# Recognition of PemK by a nanobody

The target was the growth inhibitor PemK from Burkholderiaceae.

Target sequence: MDDGIPEAGEVWWVQLAPTMGAEQSGKRPFLVISPKAVNGVIHRVIGVTISRTNHEWQTEIPLSTLPEPCVAQADQIRSVDIEARNAEFRGHKVTEAELESVREAVRPLIGL

Starting nanobody, numbered sequentially along the chain: QVQLQESGGGLVQAGGSLRLSCAASGTISNVVSDGWYRQAPGKQREWVAGIFRNGGPMYADFVKGRFTISRDNAKNTVFLQMNSLKPEDTAVYYCNRAVEDYDFGEGPWGKGTQVTVSS

The predicted pose of the binder on its target:
Amino acid sequence: MDDGIPEAGEVWWVQLAPTMGAEQSGKRPFLVISPKAVNGVIHRVIGVTISRTNHEWQTEIPLSTLPEPCVAQADQIRSVDIEARNAEFRGHKVTEAELESVREAVRPLIGL
Amino acid sequence: QVQLQESGGGLVQAGGSLRLSCAASGTISNVVSDGWYRQAPGKQREWVAGIFRNGGPMYADFVKGRFTISRDNAKNTVFLQMNSLKPEDTAVYYCNRAVEDYDFGEGPWGKGTQVTVSS
Repeated sequence: MDDGIPEAGEVWWVQLAPTMGAEQSGKRPFLVISPKAVNGVIHRVIGVTISRTNHEWQTEIPLSTLPEPCVAQADQIRSVDIEARNAEFRGHKVTEAELESVREAVRPLIGL
Repeated sequence: QVQLQESGGGLVQAGGSLRLSCAASGTISNVVSDGWYRQAPGKQREWVAGIFRNGGPMYADFVKGRFTISRDNAKNTVFLQMNSLKPEDTAVYYCNRAVEDYDFGEGPWGKGTQVTVSS
């Protein structure tokens, strides 16, 4: 696995919004959904946030391979500069089926 | 601070069943989920099943419908019903209560309960 280029389906810990209201100003888990070929070229990844709180919304996709029960939040789409935000890979990937479910949940949110 | 105590492990023959319990005590208001994990000697701890505070259960793929997680909120206790046990299920089983203030997967953890499945 290449430590420098995130792949779709990988979960990376990234620094999000560290100043305002930052009780957890550290890194938060983020699911990469953009393909590696793009990620390596533009040095940014597109993905969605992961939450340990389940609101039972249709845009929340349960994830099974992480060390805690959690959901991907398909409506929380982010573009992240992996170098500027000290992105950290801890070895976690979601299943291919889970990645596809997240991508399918994103499609209607962006008019596709 | 949350204190966790696992129980219900033991020695069982393949195909048998065990029911694990995780009693939680202490004061904590920011719990988001409860989970069961296991660790065999020389291997990393791996997730088995989880249940959200306000949602349903989730299971690792290797469970394949053999295990059922449940929670009794009145007793502050989480259970793992383990059926159709296989030798590869042999491990120390830990419960974990995910707390908003802790980093992802960092506990608190119980001391674990040994499950040994003989062929």

Every structure and outcome described here was computed by a predictive model, and none was measured.

## CDR2 and the charge on CDR3

The first variant carried F52I in CDR2, where the binder's Phe52 lay against target Asn54, Pro69 and Cys70. One would expect it to bind more weakly than the starting design, which remained the incumbent, or best design so far. No reliable pose emerged. A branched aliphatic side chain probably could not cover the surface that the flat ring had covered.

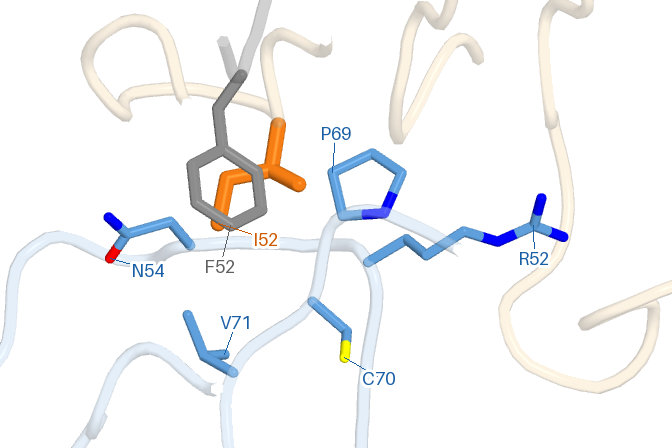
F52I is shown with target Arg52, Asn54, Pro69, Cys70 and Val71, with the old side chain in gray, the new one in orange and target residues in blue. Here and below, any dashes link polar atoms that lie close in one sampled model; the text follows the consensus of the predictions, so the two can differ.

D103I replaced the CDR3 aspartate that formed a salt bridge with target Arg90. The prediction was for weakened binding relative to the incumbent. The variant could not be placed with confidence, but isoleucine cannot pair with an arginine's charge, which may explain the loss.

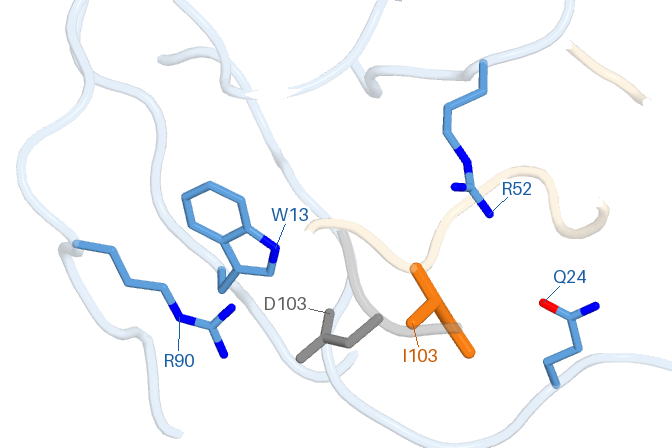
D103I is shown with target Trp13, Gln24, Arg52 and Arg90.

G56S gave a side chain to a CDR2 glycine that had no consistent contact with PemK. Applied to the incumbent, it was predicted to favor binding greatly, and it was carried forward. Ser56 hydrogen-bonded to target Asn54 and Glu56 and rested against the latter. Nearby, binder Phe52 gained contact with target Thr53, and binder Met58 with target Pro69 and Cys70. The small hydroxyl group apparently suited this polar patch and helped seat the surrounding loop.

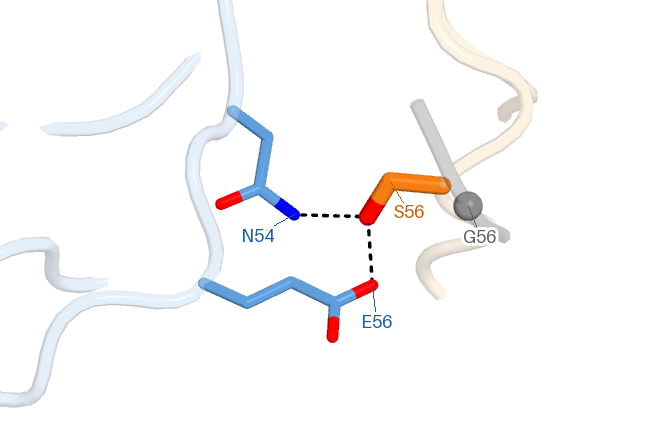
G56S is shown with target Asn54 and Glu56, with the old binder laid onto the new pose.

## Around the target's Glu68 and Pro69

S33G removed the CDR1 side chain that touched target Pro69. Predicted binding after this edit was much weaker, and no dependable pose was found. Glycine may have both given up a close fit against the proline ring and loosened CDR1.

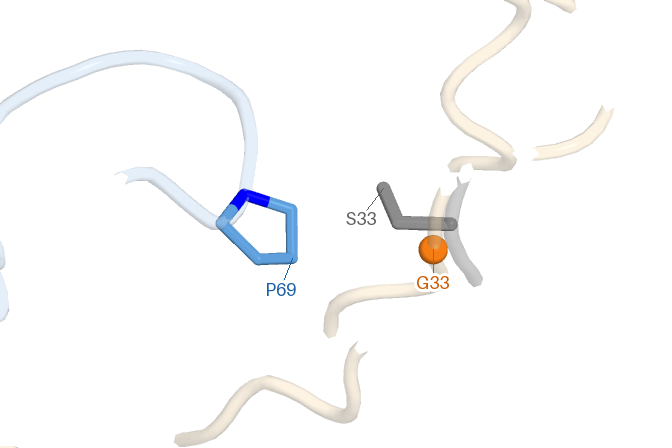
S33G is shown with target Pro69.

F52S exchanged the binder ring that now spanned target Arg52, Thr53, Asn54, Pro69 and Cys70. One would expect this variant to bind far more weakly than the incumbent. Its placement was uncertain, but serine is small and polar, and presumably left most of that surface uncovered.

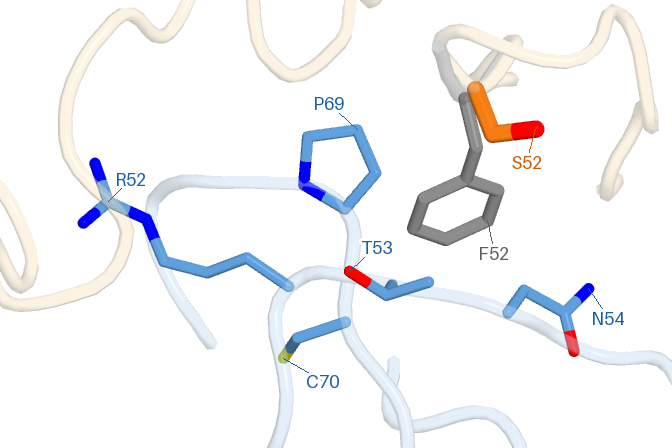
F52S is laid onto the earlier design's pose, beside target Arg52, Thr53, Asn54, Pro69 and Cys70.

A98S and G105P came together in CDR3, where Ala98 had rested on target Glu68 and Gly105 had made a backbone hydrogen bond to it. Binding was computed to be greatly weakened, with no trustworthy pose. Proline lacks an amide hydrogen and restricts the backbone, so it may have disrupted that bond, although the effects of the two edits could not be separated.

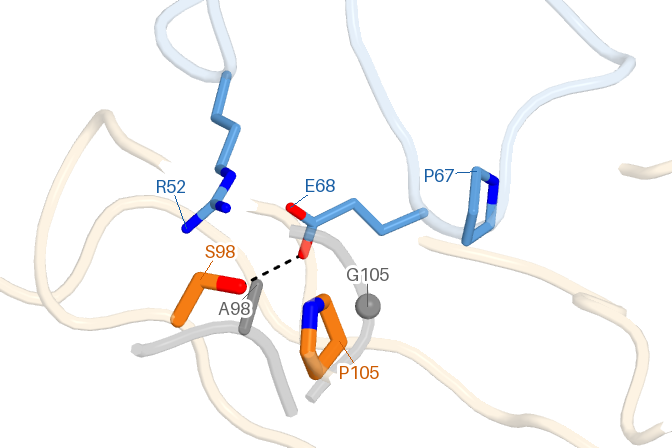
G105P and A98S are shown with target Arg52, Pro67 and Glu68.

S33D put an acid in place of the binder serine beside target Pro69. Applied to the incumbent, it was predicted to disfavor binding strongly. The complex was too uncertain to interpret, though a carboxylate would plausibly be costly to strip of water against a nonpolar proline.

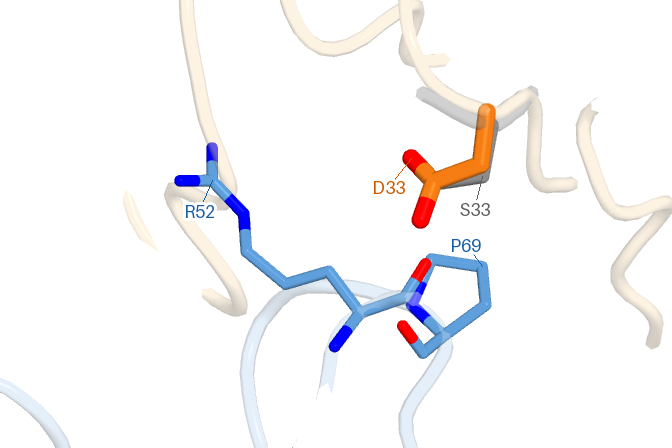
S33D is laid onto the earlier design's pose, beside target Arg52 and Pro69.

F52I was tried again, now alongside binder Ser56, replacing the ring that bridged target Arg52 through Asn54, Pro69 and Cys70. Modelled binding after the edit was much weaker, again without a settled pose. The polar contacts of Ser56 evidently could not compensate for the missing ring.

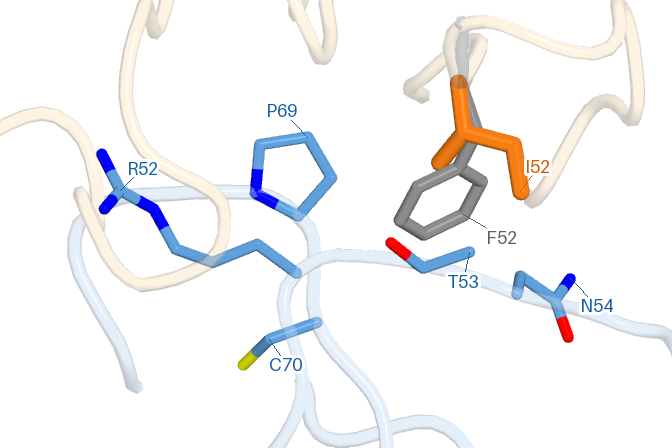
F52I is laid onto the earlier design's pose, beside target Arg52, Thr53, Asn54, Pro69 and Cys70.

F52W enlarged that same ring, while N54E replaced binder Asn54, which hydrogen-bonded to the backbone of the target's own Asn54. One would expect the double variant to bind far more weakly than the incumbent. No convincing complex resulted. The indole may have been too bulky, or glutamate, whose charged side chain cannot donate a hydrogen bond, may have been a poor substitute for the amide.

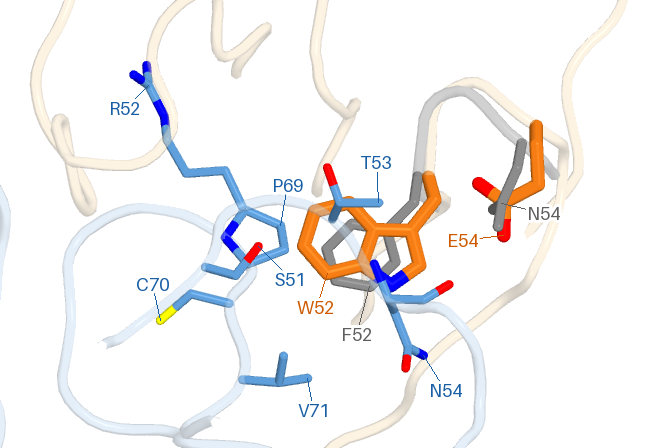
F52W and N54E are laid onto the earlier design's pose, beside target Ser51 through Asn54 and Pro69 through Val71.

## The target's Arg52 and the neighboring hydrogen bonds

V32L in CDR1 and V99L in CDR3 lengthened two residues at target Arg52, which Val32 touched and Val99 held through a backbone hydrogen bond. The prediction was for improved binding, and both edits joined G56S in the incumbent. Each leucine kept its predecessor's contact. Binder Phe52 also reached target Val71, while binder Met58 left target Cys70. The longer side chains may have fitted more snugly around the arginine's aliphatic stem, but neither could be credited alone.

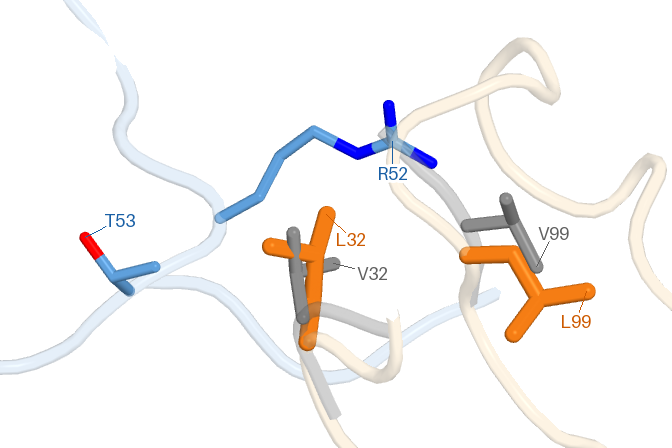
V32L and V99L are shown with target Arg52 and Thr53.

G105Y placed an aromatic ring on the CDR3 glycine whose backbone bonded to target Glu68. Applied to the incumbent, it was computed to disfavor binding heavily, and the binder found no reliable position. The loop may have needed either the small size of glycine or its unusual backbone freedom.

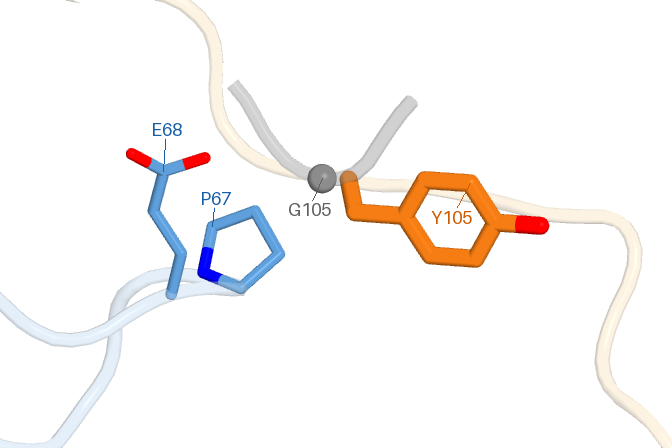
G105Y is laid onto the earlier design's pose, beside target Pro67 and Glu68.

S56D and G105Q altered the binder's hydrogen-bonding partners for target Glu56 and Glu68, respectively. Predicted binding after these edits was much weaker. Asp56 bonded to target Asn54 but brought its negative charge close to Glu56, and Gln105 made no lasting contact. The pose shifted, so that binder Ser33 lost target Pro69 and framework Tyr37 lost target Pro67, while binder Tyr37, Trp47 and Ala98 gained packing against target Glu68, Pro69 and Arg52, respectively. Charge repulsion and loss of the glycine could each have contributed.

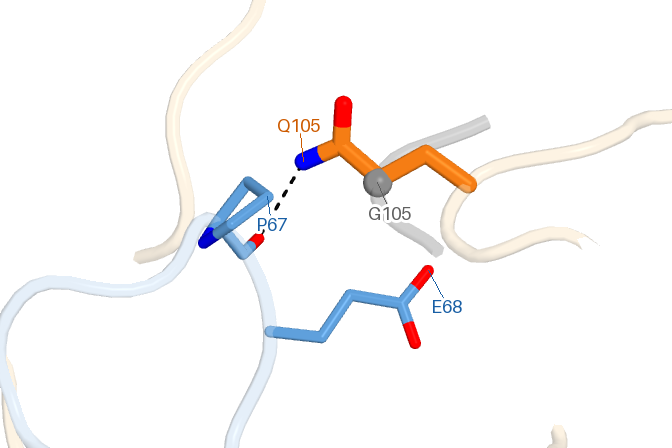
G105Q is shown with target Pro67 and Glu68.

N54L removed the binder amide bonded to the backbone of target Asn54, and L99V restored valine where the binder backbone held target Arg52. One would expect this variant to bind far more weakly than the incumbent. Both new residues only grazed their partners. Binder Tyr37 also lost its bond to the backbone of target Glu68, and binder Phe52 parted from target Thr53. Leucine's inability to replace the amide's hydrogen bond was a plausible cause, but the reversion may have shared in the loss.

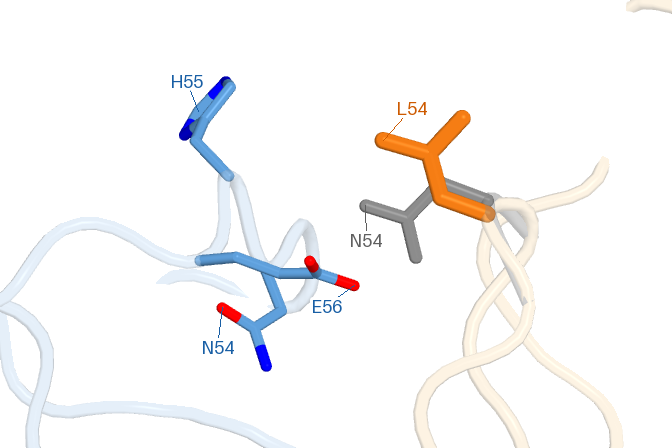
N54L is shown with target Asn54, His55 and Glu56.

F52V shortened the binder residue that by now covered target Arg52 through Asn54 and Pro69 through Val71. Binding was computed to be greatly weakened, and no clear pose was obtained. Like isoleucine and serine, valine probably lacked the breadth to join these two stretches of PemK.

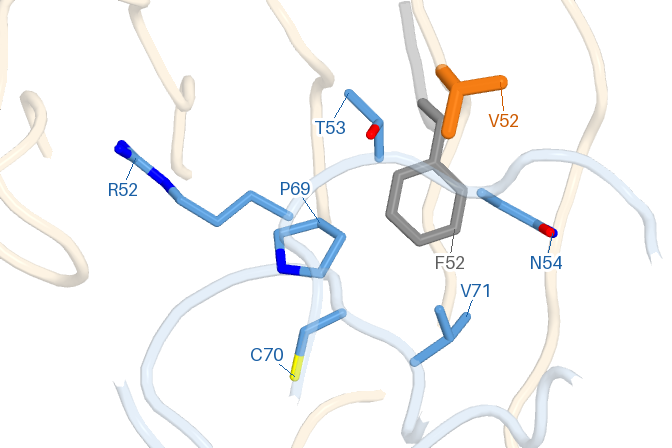
F52V is shown with target Arg52, Thr53, Asn54, Pro69, Cys70 and Val71.

## The CDR3 and CDR1 surfaces

D103W substituted an indole for the binder carboxylate paired with target Arg90. Applied to the incumbent, it was predicted to disfavor binding strongly. Trp103 lay against target Arg28, Pro29 and Arg52, but the salt bridge was gone. Among other changes, binder Phe104 lost contact with target Arg52 and took over from binder Gly105 the backbone bond to target Glu68. The added packing seemingly did not repay the lost charge and rearranged contacts.

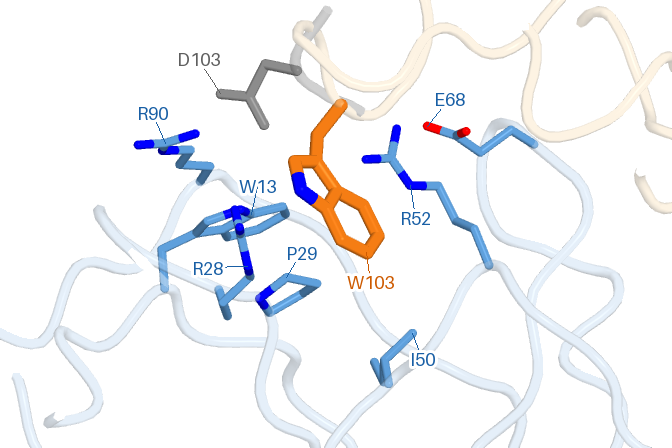
D103W is shown with target Trp13, Arg28, Pro29, Ile50, Arg52, Glu68 and Arg90.

Y102W enlarged a CDR3 residue that made a backbone hydrogen bond to target Arg52. Modelled binding after this edit was much weaker. Trp102 merely brushed target Lys27, Arg28 and Arg52. Binder Asp103 lost its salt bridge, and binder Phe52 lost target Val71. The larger ring may have displaced the loop, suggesting that a side chain can matter even where the contact runs through the backbone.

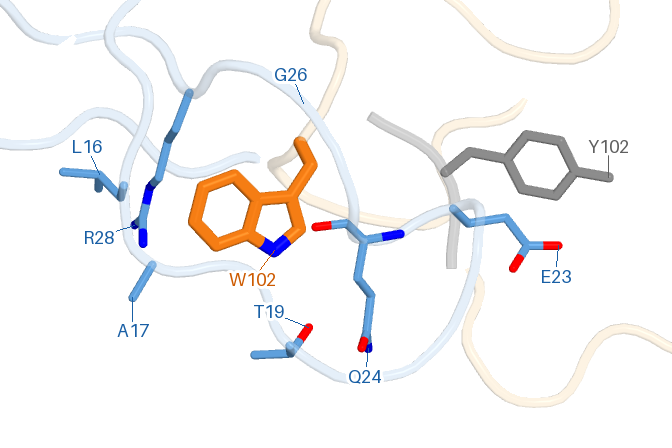
Y102W is shown with target Leu16, Ala17, Thr19, Glu23, Gln24, Gly26 and Arg28, with the old binder laid onto the new pose.

L99F introduced a ring at the other CDR3 position with a backbone bond to target Arg52. One would expect this variant to bind about as tightly as the incumbent, which was retained. Phe99 kept that bond, perhaps explaining the tolerance. Binder Ser56 regained a bond to target Asn54, and binder Asn96 replaced Tyr37 in bonding to the backbone of target Pro67. The salt bridge to target Arg90 disappeared, so it was apparently either dispensable here or offset by the gains.

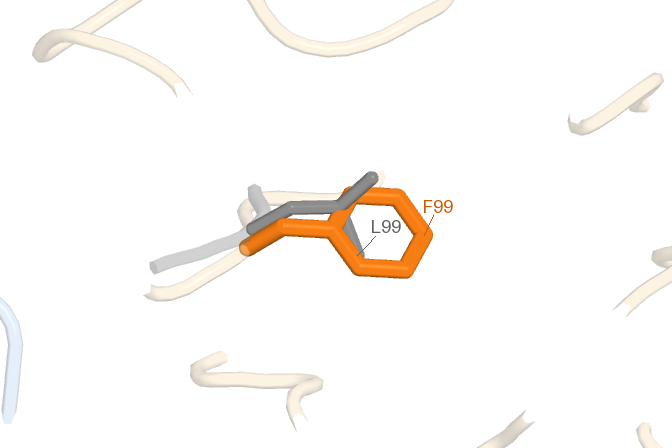
L99F is shown alone, with no target residue close enough to be drawn.

F104S and G105A changed adjacent CDR3 residues. Phe104 had nestled among target Trp13, Pro29, Arg52, Leu66, Pro67, Glu68 and Cys70, while the backbone of Gly105 bonded to Glu68. The prediction was for greatly weakened binding, without a credible pose. Serine probably left this largely nonpolar pocket unfilled, but every other variant lacking Gly105 had also fared badly, so the loss could not be assigned to F104S alone.

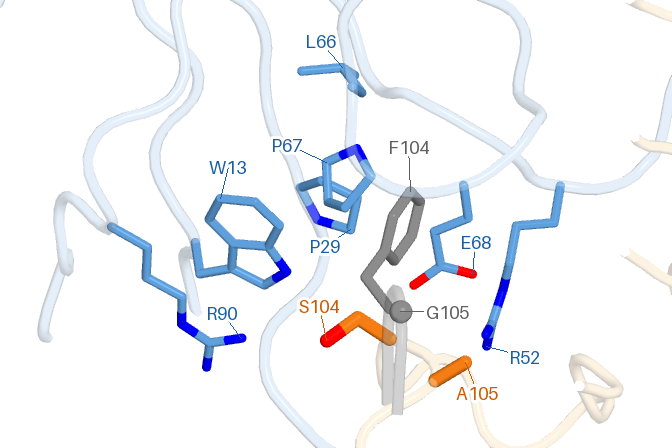
F104S and G105A are shown with target Trp13, Pro29, Arg52, Leu66, Pro67, Glu68 and Arg90.

S33Y set a large ring where the binder's serine met target Pro69. Predicted binding after this edit was much weaker, and the binder's placement was unresolved. Taken with the glycine and aspartate results, this suggested a close-fitting site for a small, uncharged side chain.

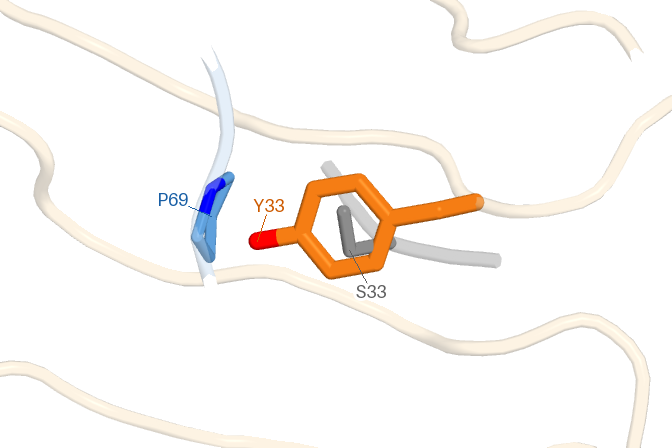
S33Y is shown with target Pro69.

## The interface as a whole

The best design overall carried V32L, G56S and V99L. It was predicted to bind far better than the starting nanobody, although confidence in its modelled interface was only moderate.

Final sequence: QVQLQESGGGLVQAGGSLRLSCAASGTISNVLSDGWYRQAPGKQREWVAGIFRNGSPMYADFVKGRFTISRDNAKNTVFLQMNSLKPEDTAVYYCNRALEDYDFGEGPWGKGTQVTVSS

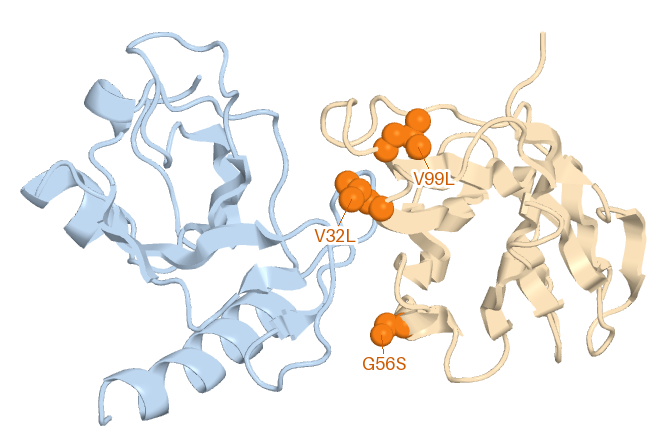
The final complex is shown with the target in pale blue, the binder in pale orange and the side chains changed by V32L, G56S and V99L as orange spheres.

The predictions favored a binder built around two broadly packed phenylalanines. Phe52 bridged the target stretches around Thr53 and Cys70, while Phe104, never edited alone, lay among target Trp13, Pro29 and Leu66. Neutral hydrogen-bonding side chains suited CDR2, most clearly Ser56 facing target Glu56, and probably binder Asn54 as well. Leucines at binder positions 32 and 99 were favored as a pair beside target Arg52, with phenylalanine tolerated at 99. The predictions also favored keeping the binder's small Ser33 against target Pro69, its acidic Asp103 near target Arg90 and its Gly105 at target Glu68, on the loop also held by framework Tyr37.

The changes to avoid, by these predictions, were shrinking binder Phe52, removing, charging or enlarging the side chain at 33, putting tryptophan at 102, making 103 hydrophobic and adding bulk at 105. Acids at binder positions 54 and 56 also looked unfavorable, though that evidence came only from paired edits.